The target is a DUF2089 domain-containing protein from Bacillota.

Target sequence: MENTVIGVCPICGQRLEVSALHCPKCDTEVKGHFHLCKFCYLTKEQRYFAEVFIKCRGNIREVEKELGISYPTVKSRLENLVEAMGYKDKVVRPNKDEHMEILRQLDDGEIDAETALNILKNL

Starting minibinder: SRPMRARKIRAILEILPIALRFGLEEMALKYIRREIRKLRRVDPALAEQFRRDVRQVREDFAAAQ

Structure prediction before any mutation:
């Protein structure tokens, strides 16, 4: 079982920096002030969601099946992940783009017609 | 099968007014016309009824503008 780096200070919540890295093969130590990558600052749950999303190659239906959650929940978690990574777009995408994507998924066979209808009704 | 295809077409008929509101009717029409064409091979009377239903939904939307 491997320990993964913690990204935030357990006392004050500040994002942690790396002051040193150690090579276990040659004992080289690299000292400095390094930031962790953006994924390291996500919650464990968000990192897992990102892993599943990539595993499913962005296929929403497969993510639904893998996690046992609904399409609106997958969409909501994806938007929260994008925001947590600092990519929240201040320009709100029109609902047309969301409707267009559902219709594309229907035409491509990624979702069936009843699923598409339920999603479209709730947008 | 014929019953499954009819259910699919009925669901898409409910999608069509939503697509019309957002200017996406051509995407929905492409799908529903394809499915009606498949149905016509096994139940031409029902397929013709669905074609009339598609026309009626579009006419009702236009009248409401």
């Amino acid at each position: 079982m491997e320990n993964t780096v913690i990204g935030v200070c357990p006392i004050c919540g500040q994002r942690l920096e790396v002051s040193a890295l150690h090579c276990p093969k040659c004992d080289t130590e690299v000292k400095g002030h390094f930031h962790l990558c953006k994924f390291c600052y996500l919650t464990k749950e968000q990192r897992y969601f990102a892993e599943v999303f990539i595993k499913c190659r962005g296929n929403i239906r497969e993510v639904e099946k893998e996690l046992g959650i609904s399409y609106p929940t997958v969409k909501s978690r994806l938007e929260n992940l994008v925001e947590a990574m600092g990519y929240k777009d201040k320009v709100v995408r029109p609902n047309k783009d969301e409707h267009m994507e559902i219709l594309r998924q229907l035409d491509d066979g990624e979702i069936d017609a009843e699923t598409a209808l339920n999603i479209l009704k709730n947008l | 099968s014929r019953p499954m295809r009819a259910r699919k077409i009925r669901a898409i008929l409910e999608i069509l007014p939503i697509a019309l509101r957002f200017g996406l009717e051509e995407m929905a029409l492409k799908y529903i016309r394809r499915e009606i064409r498949k149905l016509r091979r096994v139940d031409p009377a029902l397929a013709e009824q669905f074609r009339r239903d598609v026309r009626q939904v579009r006419e009702d939307f236009a009248a409401a503008q």

Nothing here is measured in a lab: every structure and every outcome is a computed prediction.

## Candidate 1: Met27Ala

With Met27Ala, predicted binding to the target drops. Met27, on the binder's second helix, lies against the target's Met100, Leu103 and Arg104. Alanine probably cannot fill the same space, although the variant's pose is too uncertain to show its contacts. The starting design remains the current lead.

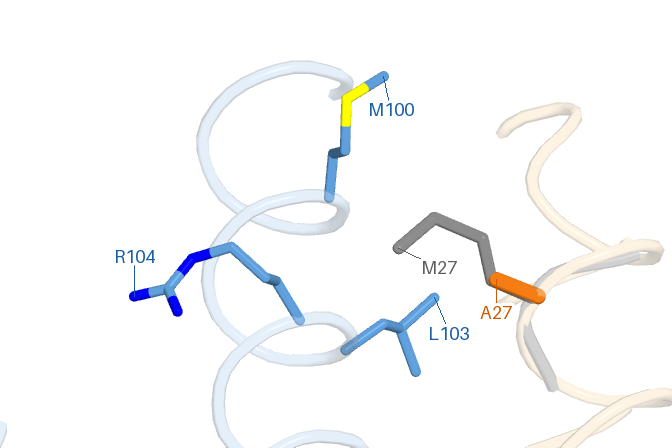
Met27Ala overlaid on the earlier pose, with the old side chain in gray, the new one in orange, and target Met100, Leu103 and Arg104 in blue. In every panel, a dashed line is a polar contact in that particular model; the text counts only contacts that most of the models share.

## Candidate 2: Ala28Met

Ala28Met is predicted to make little difference to affinity. Ala28, also on helix 2, has no consistent partner, whereas methionine reaches the target's Leu103 and Leu106. Meanwhile, binder Met27 loses target Met100 and Arg104, and binder Arg34 loses its salt bridge to target Asp107. The gains and losses may cancel, and the mutation is not kept.

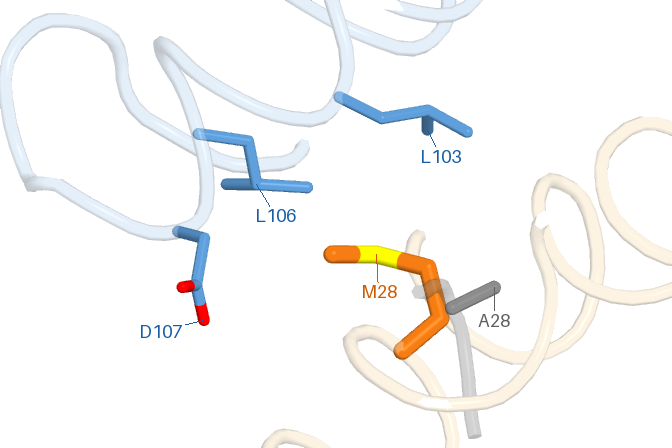
Ala28Met beside target Leu103, Leu106 and Asp107.

## Candidate 3: Phe22Tyr

The Phe22Tyr variant is predicted to bind far more strongly than the current lead. On helix 1, Phe22 rests against the target's Asn95 and His99; tyrosine keeps both and adds Pro94. Binder Ile15 also shifts from target Ala116 to Ala113. The added hydroxyl may suit this fairly polar patch better than a bare ring does, though no hydrogen bond is seen. This candidate becomes the current lead.

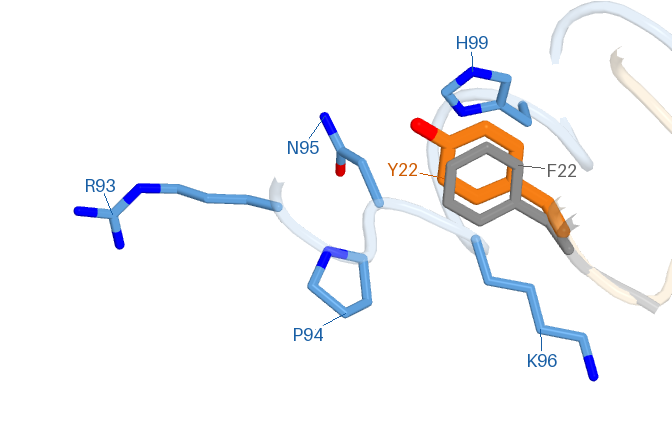
Phe22Tyr, with the old binder overlaid on the new pose, near target Arg93, Pro94, Asn95, Lys96 and His99.

## Candidate 4: Arg21Glu

Given Arg21Glu, modelled binding stays level. Arg21 on helix 1 makes no lasting contact, while glutamate forms a hydrogen bond to the target's Tyr71 and a salt bridge with its Lys75. Such pairs can be worth less than they appear, possibly because each partner must give up some contact with water. The current lead keeps arginine.

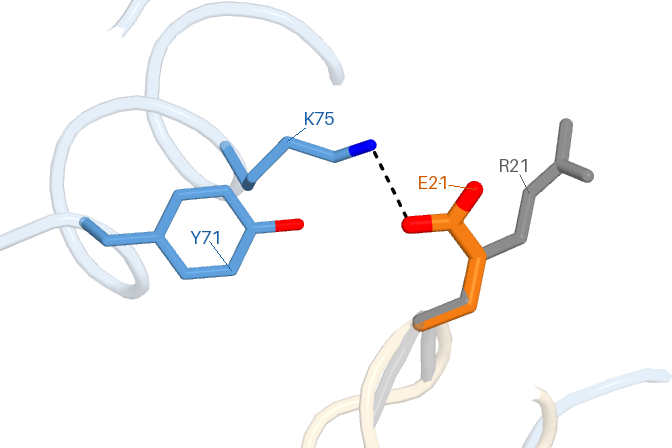
Arg21Glu, overlaid in the new pose, with target Tyr71 and Lys75.

## Candidate 5: Pro17Gln

Pro17Gln brings a predicted gain in affinity. The proline has no stable target contact, and glutamine only grazes the target's Pro72, Lys75 and Ser76, which hardly explains the result. However, proline lacks the backbone hydrogen that a helix uses for hydrogen bonding, so replacing it may let helix 1 settle better. Consistent with that, binder Ile15 now reaches target Leu106. The current lead becomes Pro17Gln + Phe22Tyr.

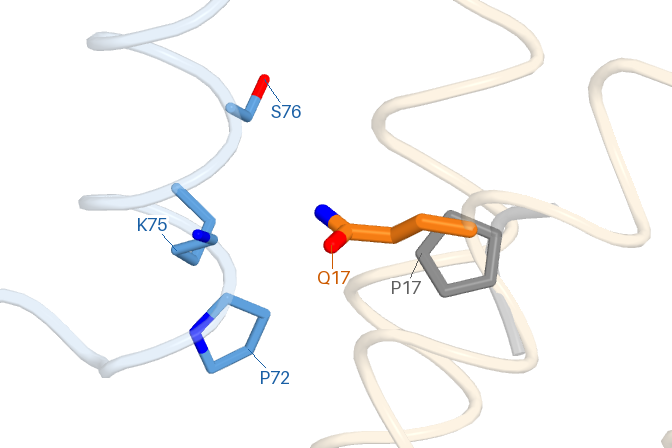
Pro17Gln near target Pro72, Lys75 and Ser76.

## Candidate 6: Arg21Glu with Gln17 present

In this new background, the Arg21Glu variant's computed binding is on par with the current lead's. Arginine brushes the target's Arg93, and glutamate brushes its Pro72. The polar pairs of candidate 4 do not reappear, a reason to be cautious about contacts seen only once. The mutation is set aside.

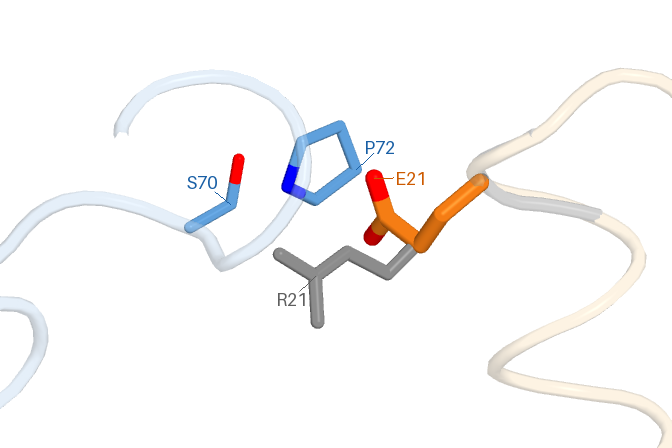
Arg21Glu, overlaid in the new pose, with target Ser70 and Pro72.

## Candidate 7: Arg7Glu

Predicted binding holds steady with Arg7Glu. Arg7, early in helix 1, forms a salt bridge with the target's Glu114. Glutamate finds no regular partner, and binder Ala11 loses touch with that same target residue. Since even a charge reversal is tolerated, this bridge seems to contribute little. The current lead is unchanged.

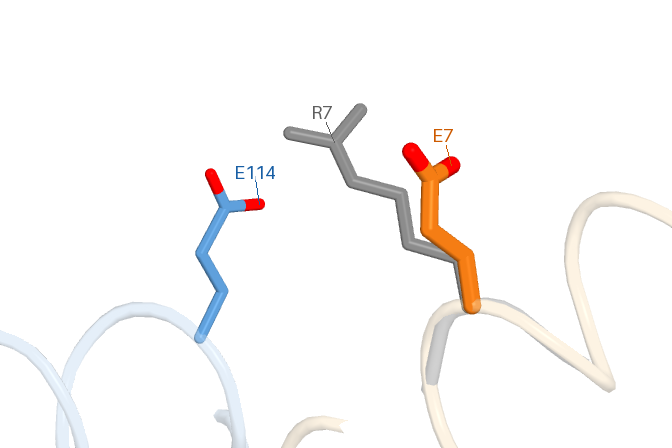
Arg7Glu and target Glu114.

## Candidate 8: Asp53Glu

For Asp53Glu, the prediction is no clear change in affinity. Asp53 on helix 3 sits against the target's Pro72. Glutamate carries the same charge on a longer side chain and loses that contact, which therefore looks dispensable. Aspartate stays.

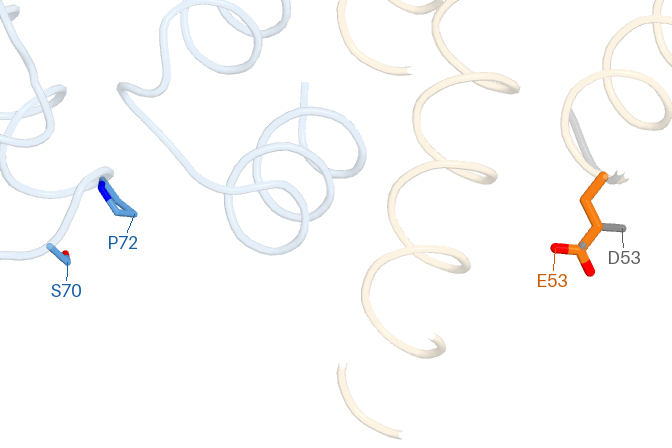
Asp53Glu near target Ser70 and Pro72.

## Candidate 9: Leu24Asn

The Leu24Asn variant is expected to bind far more weakly than the current lead. Leu24 on helix 2 nestles among the target's His99, Met100 and Leu103, and asparagine retains only Met100. The two side chains are similar in size, so the likely problem is a polar amide on a largely hydrophobic surface. Leucine is retained.

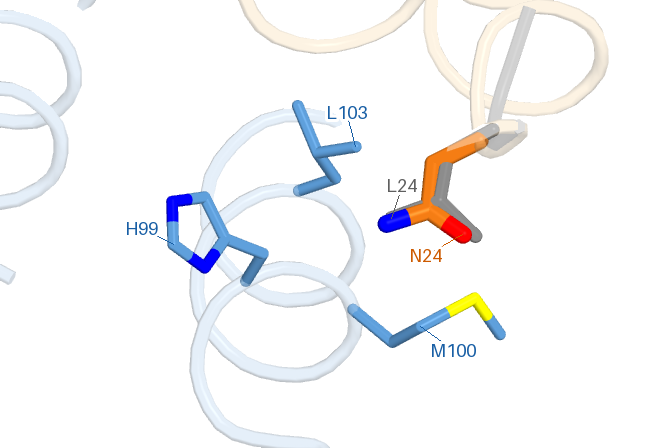
Leu24Asn, overlaid in the new pose, with target His99, Met100 and Leu103.

## Candidate 10: Tyr22Gln

With Tyr22Gln, computed binding stays level. In the current lead, Tyr22 lies against the target's Arg93, Lys96 and His99, while glutamine touches only His99. An aromatic ring is apparently not required here, and a polar side chain may be enough. With no gain from the swap, tyrosine stays.

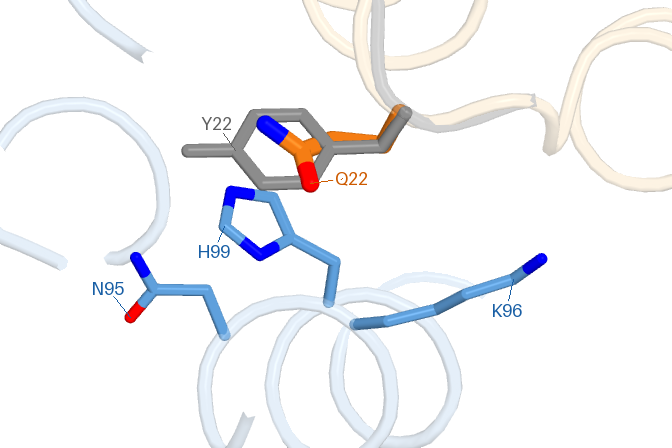
Tyr22Gln, overlaid in the new pose, with target Asn95, Lys96 and His99.

## Candidate 11: Tyr22His

Tyr22His comes out roughly neutral for predicted affinity. Histidine gives up tyrosine's contacts with the target's Arg93 and Lys96, but stays against His99 and forms a hydrogen bond to it. That bond may offset the lost packing. The mutation is not carried forward.

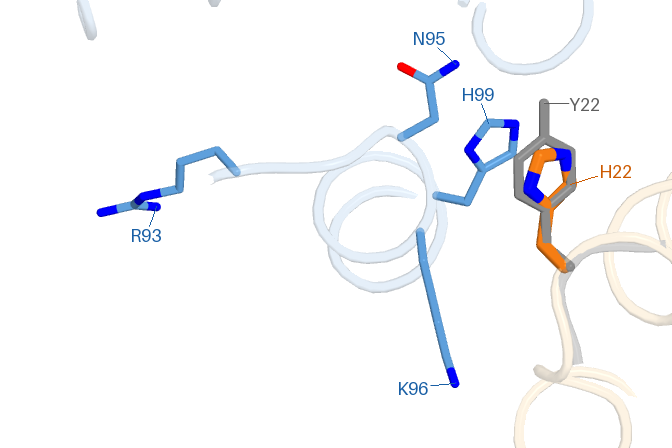
Tyr22His among target Arg93, Asn95, Lys96 and His99.

## Candidate 12: Lys30Glu

The Lys30Glu variant has weaker modelled binding than the current lead. Lys30 on helix 2 forms a salt bridge with the target's Asp107, and glutamate puts a negative charge beside that acid. Attraction turning into repulsion probably explains the loss. Compare Arg7Glu, where the new glutamate makes no such close approach. Lysine stays.

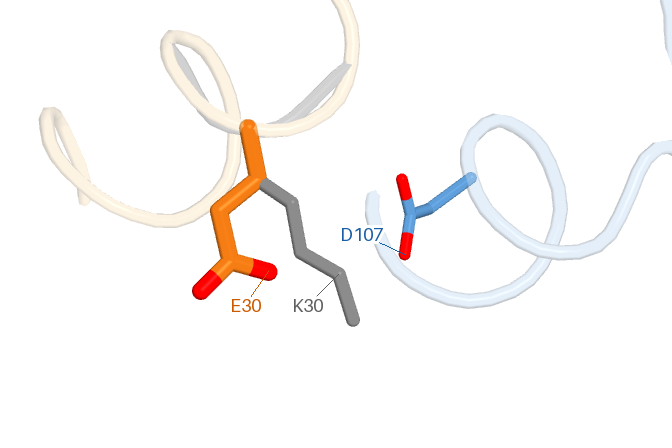
Lys30Glu, overlaid in the new pose, with target Asp107.

## Candidate 13: Tyr31Lys

Predicted binding drops sharply with Tyr31Lys. Both side chains at this helix 2 position touch the target's Leu106, so the contacts alone do not explain it. A thin, charged lysine may cover the leucine much less well than a broad ring does. The current lead keeps tyrosine.

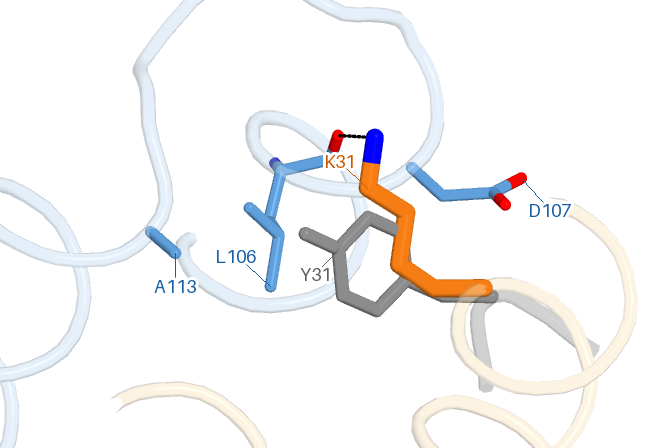
Tyr31Lys beside target Leu106, Asp107 and Ala113.

## Candidate 14: Tyr31Trp

Tyr31Trp brings a predicted loss of affinity. Tryptophan keeps the target's Leu106 and adds Asp107 and Ala113. However, binder Ala11 loses target Ala113 and Glu114, and binder Ile12 also loses target Ala113. The larger ring may crowd helix 1 off its site, which shows why a mutation's neighbours need checking too. Tyrosine again stays.

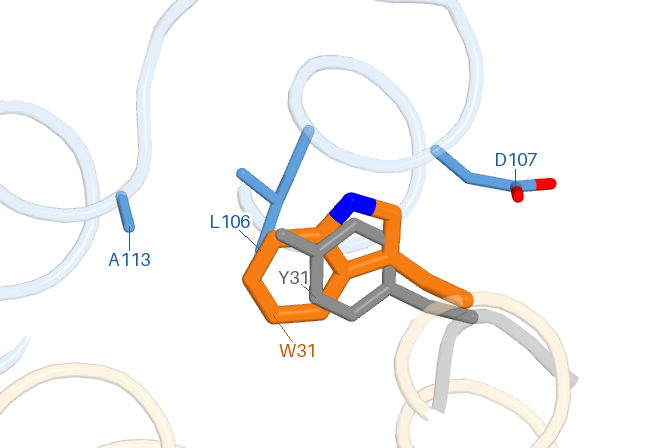
Tyr31Trp beside target Leu106, Asp107 and Ala113.

## Candidate 15: Arg34Lys

The Arg34Lys variant is predicted to bind about as well as the current lead. From helix 2, either residue forms a salt bridge with the target's Asp107 and a hydrogen bond to its backbone. Binder Tyr31 also gains a contact with that aspartate. The two positive side chains seem interchangeable, and arginine is retained.

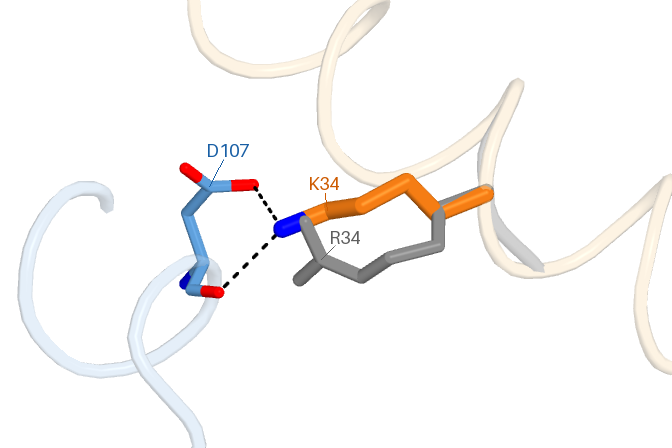
Arg34Lys, overlaid in the new pose, with target Asp107.

## Candidate 16: Tyr22Trp

Given Tyr22Trp, modelled binding is essentially unchanged. Tryptophan leaves the target's Arg93, keeps Lys96 and His99, reaches Ile60 and Asn95, and forms a hydrogen bond to His99. There appears to be room for a larger ring here but no reward for it, so the current lead stands.

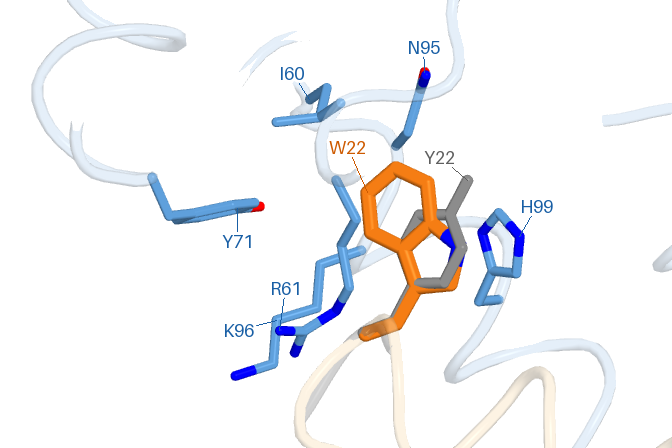
Tyr22Trp, overlaid in the new pose, with target Ile60, Arg61, Tyr71, Asn95, Lys96 and His99.

## Candidate 17: Tyr22Glu

Tyr22Glu has little effect on computed affinity. Glutamate loses the target's Lys96, keeps His99 and forms a salt bridge with Arg93. Tyrosine and all its tested replacements have side chains capable of hydrogen bonding, unlike the original phenylalanine. That shared trait may matter more than any particular contact. The mutation is not kept.

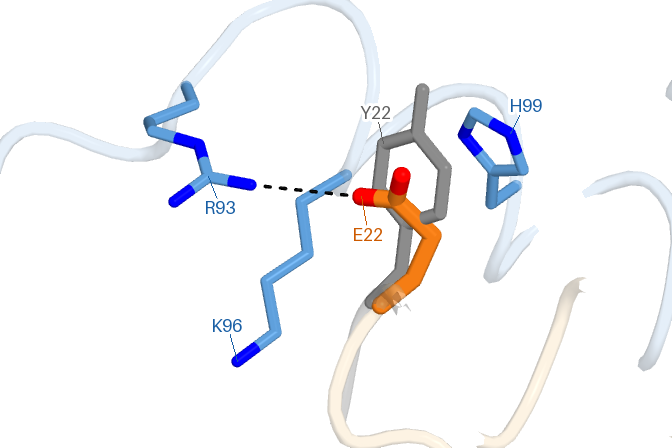
Tyr22Glu with target Arg93, Lys96 and His99.

## Candidate 18: Ile12His

The Ile12His variant's predicted binding is far weaker than the current lead's. Both residues touch the target's Ala113 from helix 1, so no lost contact accounts for this. A flat, polar ring may simply fit against alanine's methyl group less well than a branched hydrocarbon does. Isoleucine stays.

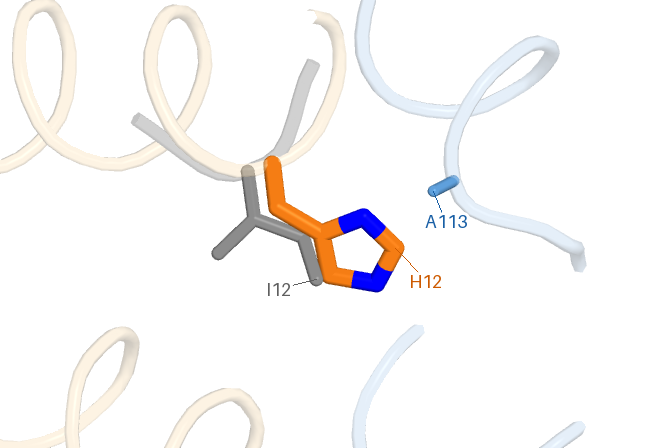
Ile12His next to target Ala113.

## Candidate 19: Ile15Ser

With Ile15Ser, expected binding falls steeply. Ile15 on helix 1 fits among the target's Leu106, Ala113, Leu117 and Leu120. Serine loses Leu106 and only skims the rest, probably leaving this hydrophobic patch poorly filled. New contacts from binder Ala11 to target Leu117 and from binder Ile18 to target Lys121 do not compensate, and the mutation is dropped.

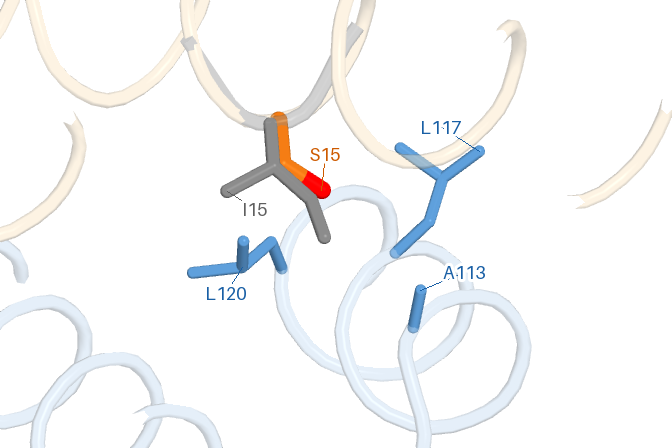
Ile15Ser with target Ala113, Leu117 and Leu120.

## What the predictions favor

The best design overall is Pro17Gln + Phe22Tyr. Its interface is modelled with confidence, and it is predicted to bind far better than the starting design.

Final sequence: SRPMRARKIRAILEILQIALRYGLEEMALKYIRREIRKLRRVDPALAEQFRRDVRQVREDFAAAQ

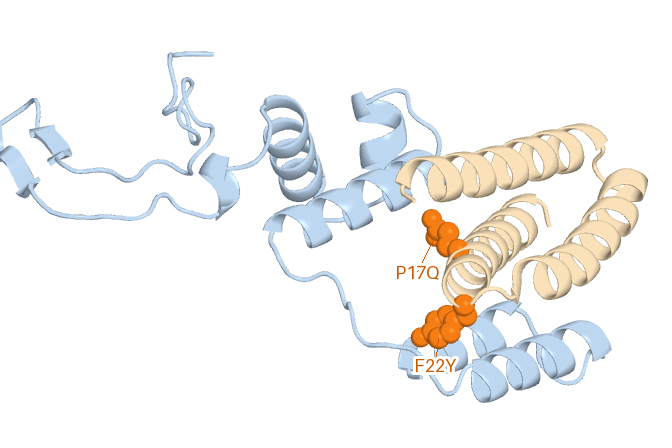
The final complex, with the target in pale blue, the binder in pale orange, and binder Gln17 and Tyr22 as orange spheres.

The predictions favor a binder that covers the target's hydrophobic helical surface with well-fitted side chains. On helix 1, Ile12 meets target Ala113, and Ile15 meets target Leu106, Ala113, Leu117 and Leu120. On helix 2, Leu24 and Met27 cover target Met100 and Leu103, while Tyr31 covers target Leu106.

Around this core, they favor positive charge facing target Asp107, with lysine at binder position 30 and either arginine or lysine at 34. Position 17 does better with glutamine than with proline. Position 22, beside target His99, accepts varied side chains that can form hydrogen bonds, although none tested beats tyrosine. The mutations tried at binder positions 7, 21, 28 and 53 make little predicted difference.

The changes to avoid in the binder, on these predictions, are polar replacements at 12, 15 and 24, shortening 27 to alanine, lysine or the bulkier tryptophan at 31, a negative charge at 30, and a return to proline at 17 or phenylalanine at 22.